Client: What surface of the target does this binder cover?

Consultant: A largely nonpolar patch of helix and the polar, partly acidic loops beside it, on a DUF2336 domain-containing protein from Hyphomicrobiales. Every structure and binding outcome here is predicted, and none is measured.

Client: The target sequence is: MAGRLPPDDAEMRAVYDGLIAAGVKPEPAPPPAPLVPASISDRQFAQVLALDDVVTKAEALAWAARGELPQTLKDALTEIPEAEGQRFGAEMMLSAATLYERSHPLVPMLGALLGYDAAALDDLWTRGAAL

The starting design, a two-helix minibinder of 71 residues, is: QGAGLSLEELERRFARAFQNFASFWRKAQREGSLSPEEAEEGVRLYEEFWEAMIAYFAEKRRRRRRKKRRR

Predicted starting complex, target first:
């Protein structure tokens, strides 16, 4: 029981697996964990969203060049509450972050707003990392 | 579950749950490992975050649906 190995990318996976062990209901037979990149760059994120037609290519270029957020993301930001600075934090991340960690708590929030569940977010990171 | 709460109450619950899990996430990143007790706490915080998030966005969608029918 002592001496658990330090988890790298798996630190947040351990939280997820702990949710399963605690009886949170997802799959009773979990699939093998895919290798998901820990992070992608801001350029990769904008590019893969354009490939998914979430934003236009023109919007992705303006976003990458000047931090001008696409309309879809502006609309999503209005759905996020301001009470603890989550909207401002998401706005700062989308406008200025150079690296997007898959495990970051803002990622599932954005996924819920853009229509990506956890598996789709894993796929998004995997495809983004190959760009 | 959680039915009947005002949108403001759902918002506060979501904001608090997000902050609690975000603080846990930063600690876990800094430390690089979790004890069994820390793992149980992380599970609880993550569940609370997801539950609060889904409840808040579901209520916002319900209110948009009611406004649309006003036409």
């Amino acid at each position: 029981m002592a001496g658990r190995l330090p988890p790298d990318d798996a630190e947040m996976r351990a939280v997820y697996d702990g949710l399963i062990a605690a009886g949170v209901k997802p799959e009773p037979a979990p699939p093998p964990a895919p290798l998901v990149p820990a992070s992608i760059s801001d350029r990769q994120f904008a590019q893969v969203l354009a490939l998914d037609d979430v934003v236009t290519k023109a919007e992705a270029l303006a976003w990458a060049a000047r931090g001008e957020l696409p309309q879809t993301l502006k609309d999503a930001l209005t759905e996020i509450p301001e009470a603890e600075g989550q909207r401002f934090g998401a706005e700062m991340m989308l406008s200025a972050a150079t690296l997007y960690e898959r495990s970051h708590p803002l990622v599932p929030m954005l996924g819920a707003l853009l229509g990506y569940d956890a598996a789709a977010l894993d796929d998004l990171w995997t495809r983004g990392a190959a760009l | 579950q959680g039915a009947g709460l005002s949108l403001e109450e759902l918002e506060r619950r979501f904001a608090r749950a997000f902050q609690n899990f975000a603080s846990f996430w930063r600690k876990a990143q800094r430390e690089g490992s979790l004890s069994p007790e820390e793992a149980e706490e992380g599970v609880r915080l993550y569940e609370e975050f997801w539950e609060a998030m889904i409840a808040y966005f579901a209520e916002k969608r319900r209110r948009r649906r009611r406004k649309k029918r006003r036409r």

That is the first parent sequence, meaning the best so far, against which each variant is judged. Binder M53, in helix 2, rests on target P108, M109 and A112. Which direction does binding move with M53A?

Consultant: Sharply downward in the prediction, with no reliable bound arrangement. In this sequence, alanine probably leaves too much of that nonpolar patch uncovered.

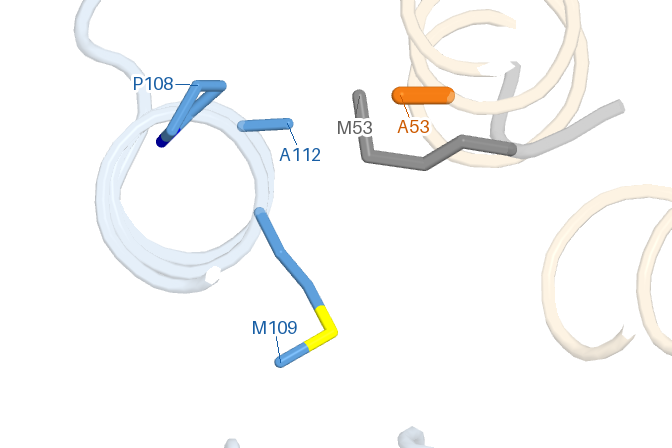
M53A beside target P108, M109 and A112, with the old side chain gray, the new one orange and target residues blue. Here and below, any dashes link polar atoms that lie close in one sampled model; the text goes by what most predictions agree on, which may be fewer bonds.

Client: Binder F21, in helix 1, touches target P105. Does F21Q raise, lower or preserve binding?

Consultant: It lowers predicted binding greatly, and the binder cannot be placed with confidence. Aromatic rings stack well against proline, and flexible, polar glutamine is likely a poor substitute.

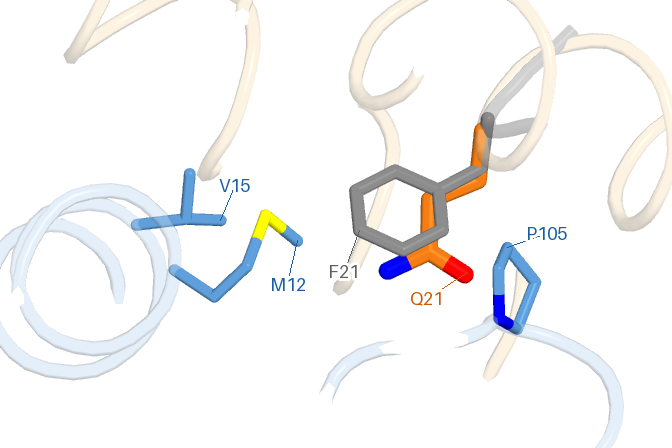
F21Q laid onto the parent's pose, with target M12, V15 and P105.

Client: Binder F14 touches target P81 and M109, binder V43 touches target L19, and binder R64 forms a salt bridge with target E79. Does F14Y+V43M+R64D sacrifice binding strength?

Consultant: Yes, much of the predicted strength goes, and no dependable pose remains. Aspartate could repel target E79, but this variant cannot separate the three replacements.

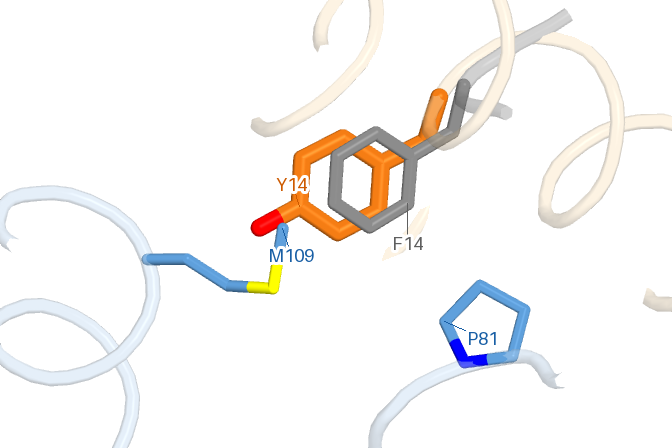
F14Y from the triple variant, laid onto the parent's pose, with target P81 and M109.

Client: Back to binder F21, against target P105. Is F21Y tolerated without loss of affinity?

Consultant: Yes, and predicted affinity even improves. The pose shifts, with Y21 still on that proline. Given the glutamine result, the ring seems to matter, while an added hydroxyl suits the polar surroundings. F21Y joins the parent sequence.

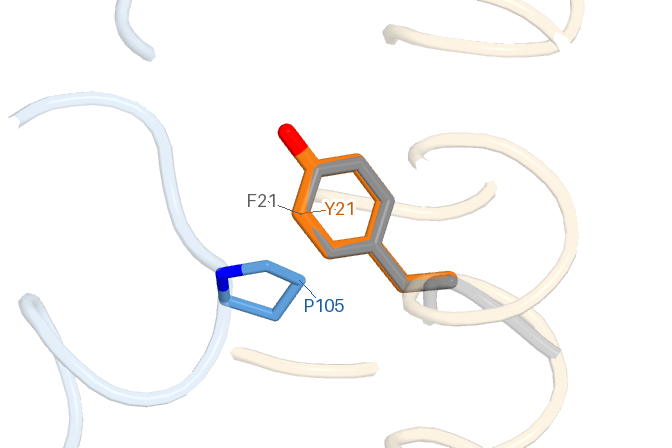
F21Y with target P105, the old binder laid onto the new pose.

Client: Binder K60 makes a salt bridge with target E79 and a hydrogen bond to its backbone. Which way does binding move with K60L?

Consultant: Nowhere much; the prediction stays about flat. The binder shifts, L60 lies against target E79, and binder R61 gains a hydrogen bond to the backbone of target L113, perhaps offsetting the lost bonds. The parent sequence keeps lysine.

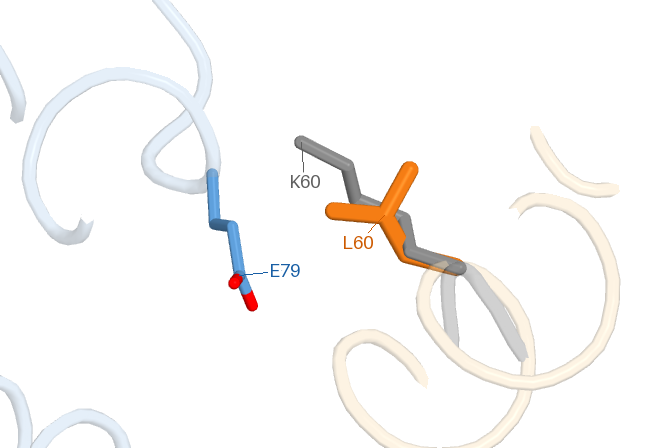
K60L with target E79, the old binder laid onto the new pose.

Client: Binder F14 sits against target P81 and M109. Does F14H raise, lower or preserve binding?

Consultant: It roughly preserves modelled binding. Histidine touches both residues, so a compact ring apparently suffices. Elsewhere, gains include a hydrogen bond from binder Y21 to the backbone of target S103, while binder F57 leaves target E79. The replacement is not carried forward.

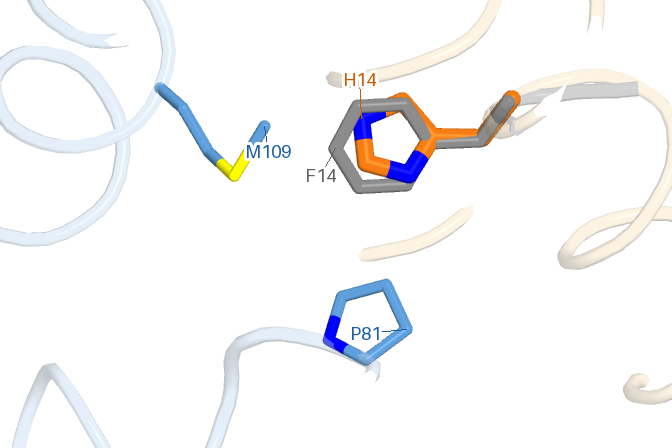
F14H with target P81 and M109, the old binder laid onto the new pose.

Client: Binder F18 contacts target Q86, P105, L106 and M109, binder F57 contacts target E79 and L113, and binder R65 has no steady partner. Does F18W+F57W+R65T sacrifice strength?

Consultant: Yes, predicted strength falls. In a shifted pose, W18 loses target P105 and L106. W57 touches target M109 and L113 and hydrogen-bonds to the E79 backbone, while T65 makes no lasting contact. Binder A22, M53 and K60 each lose an interaction. The larger rings may disturb the fit, though no replacement is isolated.

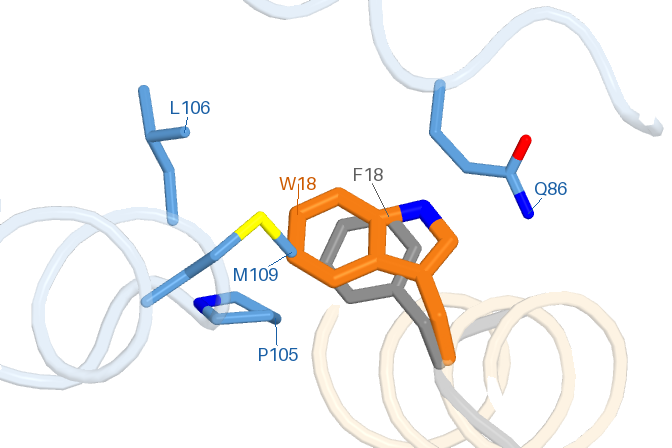
F18W with target Q86, P105, L106 and M109, the old binder laid onto the new pose.

Client: Binder A58, in helix 2, has no consistent contact with the target. Is A58G tolerated without loss of affinity?

Consultant: No, computed affinity is lost. The pose moves, but glycine has no steady contact either, so contacts do not explain it. Glycine's flexibility may destabilize the helix.

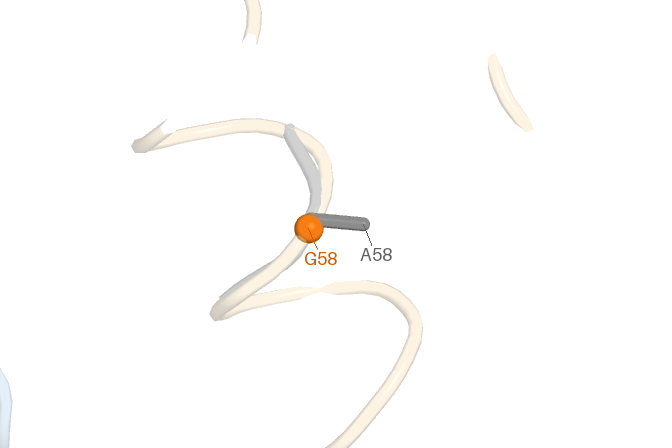
A58G, the old binder laid onto the new pose, with no target residue near enough to draw.

Client: Binder W25, in helix 1, lies against target E101, S103, H104 and P105, and hydrogen-bonds to both the side chain and backbone of S103. Where does binding go with W25M?

Consultant: Steeply downward in the prediction, leaving no trustworthy pose. Methionine is nonpolar, but lacks the broad ring and hydrogen-bond donor that this loop seems to favor.

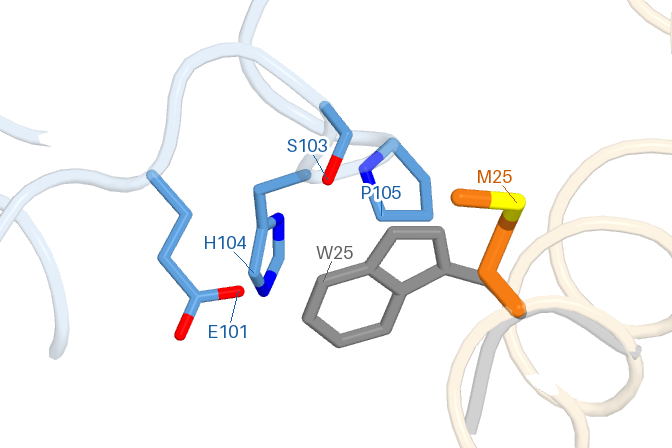
W25M laid onto the parent's pose, with target E101, S103, H104 and P105.

Client: At that same tryptophan, bonded to target S103, does W25T raise, lower or preserve binding?

Consultant: It lowers predicted binding. Threonine only grazes target S103 and P105, and is probably too short to replace the ring or its hydrogen bonds. Why it costs less than methionine is unclear from the contacts.

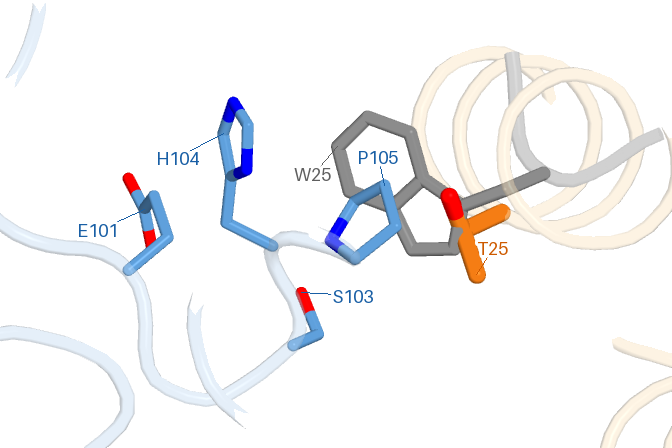
W25T with target E101, S103, H104 and P105.

Client: In the current parent sequence, binder M53 touches target M109 and A112. Does M53G sacrifice strength?

Consultant: Yes, the predicted loss is large, and no convincing complex emerges. As with alanine, this sequence seems unable to make up for the missing side chain, and glycine may also loosen the helix.

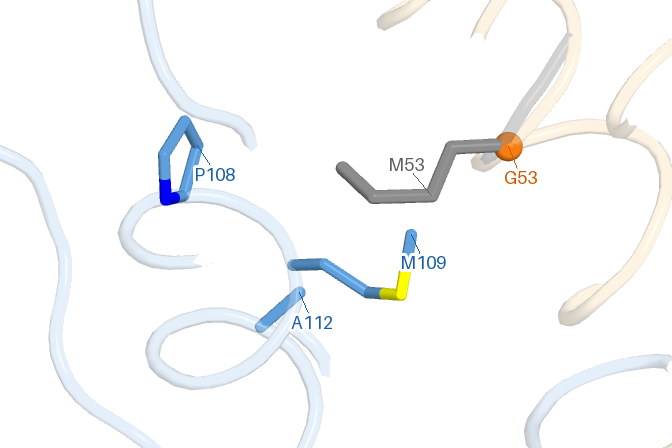
M53G laid onto the parent's pose, with target P108, M109 and A112.

Client: Binder F14 still rests on target P81 and M109. Is F14Y alone tolerated?

Consultant: No, expected affinity drops severely, and the binder's placement becomes uncertain. Since histidine is tolerated, tyrosine's extra length is a likelier cause than its polarity. This replacement could account for the loss with F14Y+V43M+R64D, though that does not clear the other two.

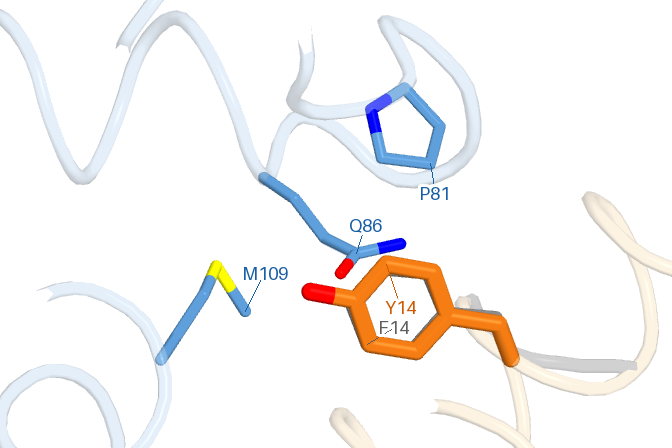
F14Y laid onto the parent's pose, with target P81, Q86 and M109.

Client: Binder A15, in helix 1, touches target E84. Which direction does binding move with A15N?

Consultant: Strongly upward, by prediction. Asparagine keeps that contact and adds a hydrogen bond to target Q86. Binder F18 reaches target E84, binder Y21 bonds to the backbone of target S103, and binder Y46 bonds to target R102. The amide plausibly secures this polar edge and helps seat both helices. A15N joins F21Y in the parent sequence.

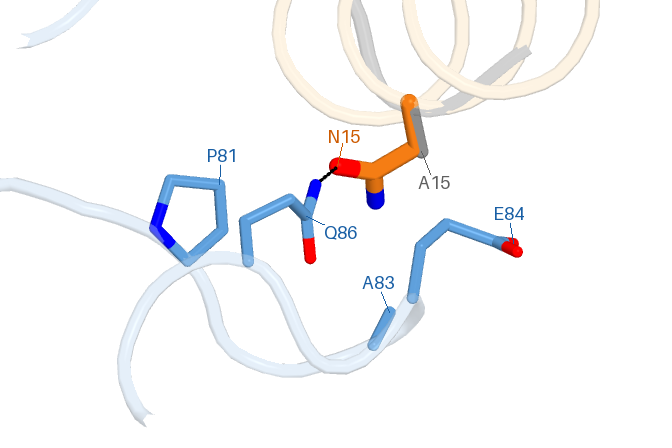
A15N with target P81, A83, E84 and Q86, the old binder laid onto the new pose.

Client: Binder Y56, in helix 2, leans on target P81. Does Y56R raise, lower or preserve binding?

Consultant: It lowers computed binding drastically, with no reliable pose. Despite the nearby acidic target E79, arginine seems unable to stand in for a ring against proline.

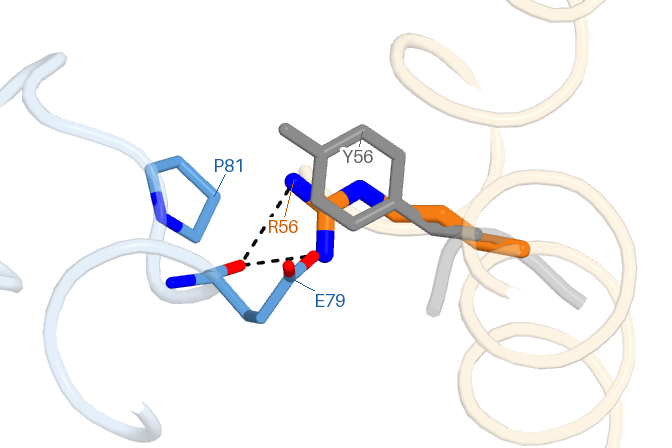
Y56R with target E79 and P81.

Client: Binder R64 pairs with the charge of target E79. Does R64F sacrifice strength?

Consultant: No, predicted strength is about the same. F64 finds no steady partner, and in the shifted pose binder K60 loses its salt bridge and binder Q29 its bond to target E101. Binder F57 meeting target M109 and binder R61 bonding to the target L113 backbone may compensate. The parent sequence keeps R64.

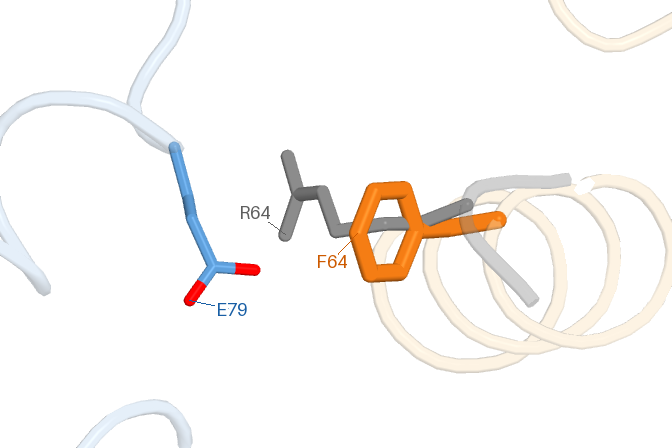
R64F with target E79.

Client: Binder F49 covers target P105, P108 and M109, binder Y56 touches target P81, and binder K60 bonds to target E79. Is F49K+Y56L+K60A tolerated without loss of affinity?

Consultant: No, modelled affinity falls a long way, and no credible pose is found. Removing two rings and putting a charge against nonpolar surface is a likely cause, but each replacement's share is unknown.

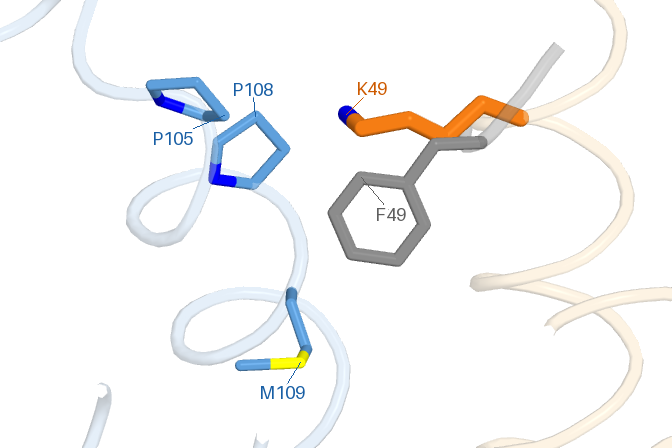
F49K with target P105, P108 and M109.

Client: Binder Q19 touches target E84, binder A22 touches target P105, and binder K60 has its salt bridge and backbone bond to target E79. Which way does binding move with Q19R+A22S+K60L?

Consultant: Upward in the prediction. R19 adds a salt bridge to target E84, S22 stays on target P105, and L60 rests against target E79. As the pose shifts, binder R61 forms a salt bridge with E79 and binder W50 reaches target A112 and Y116, although binder Y46 and F49 lose some packing. The new charge pairs may help, and K60L alone is neutral in an earlier parent sequence, but no single replacement can be credited. All three are carried forward.

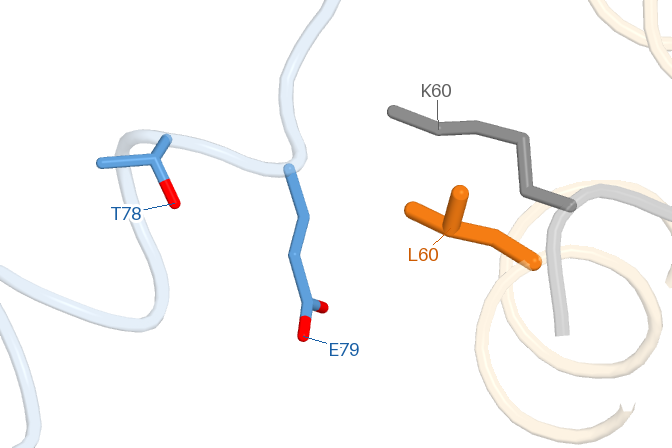
K60L with target T78 and E79.

Client: Binder S33, in the loop, has no steady contact. Binder F49 touches target P105 and P108, and binder M53 touches target P108, M109 and A112. Does S33G+F49H+M53A raise, lower or preserve binding?

Consultant: It roughly preserves predicted binding. G33 brushes target L19, I20 and A22, H49 keeps target P108 and hydrogen-bonds to the P105 backbone, and A53 just grazes target A112. The binder shifts, bringing its Y46, I54 and F57 onto target P108, A112 and I80, respectively, while its W50 leaves target A118 and L121. This repacking may explain why M53A, so costly in the starting design, is absorbed here. The parent sequence is unchanged.

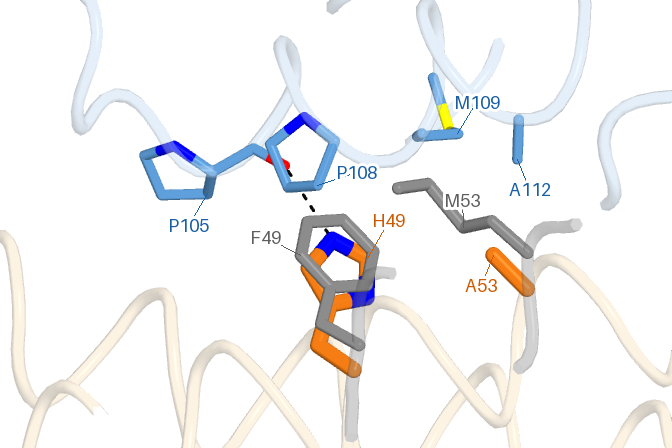
F49H and M53A with target P105, P108, M109 and A112.

Client: Which design comes out best overall?

Consultant: The one carrying A15N+Q19R+F21Y+A22S+K60L. It is predicted to bind far better than the start, with a confidently modelled interface. Its sequence is: QGAGLSLEELERRFNRAFRNYSSFWRKAQREGSLSPEEAEEGVRLYEEFWEAMIAYFAELRRRRRRKKRRR

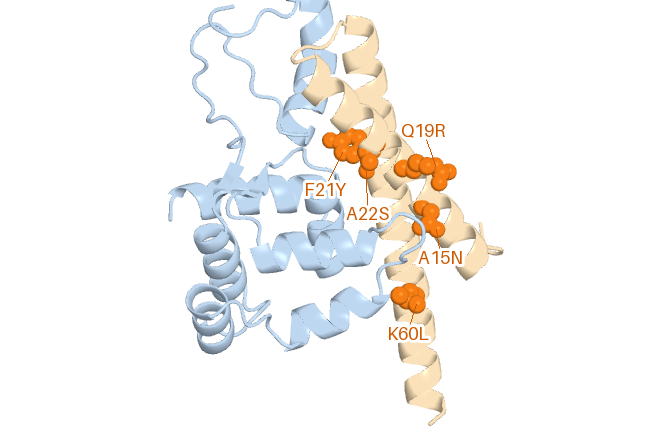
The final complex, with the target pale blue, the binder pale orange and side chains that differ from the start as orange spheres.

Client: What does this target want from a binder?

Consultant: The predictions favor aromatic and nonpolar side chains over target P81, P105, P108, M109 and A112, supplied by binder F14, F18, Y21, W25, F49, W50, M53, Y56 and F57. Ring shape matters: binder position 14 takes phenylalanine or histidine, 21 does best with tyrosine, and 25 favors tryptophan, which also bonds to target S103.

Around that core they favor polar partners, above all asparagine at binder position 15 for target Q86. Binder R19 facing target E84 is favored together with S22 and L60. Target E79 pairs with basic residues on helix 2, though binder K60 and R64 can each be replaced singly at little predicted cost.

They argue against tyrosine at binder position 14, glutamine at 21, methionine or threonine at 25, arginine at 56 and glycine at 58. The combinations that enlarge rings 18 and 57 or remove rings 49 and 56 are also disfavored. Methionine is the safer choice at 53, where shrinking the side chain is tolerated only alongside other replacements.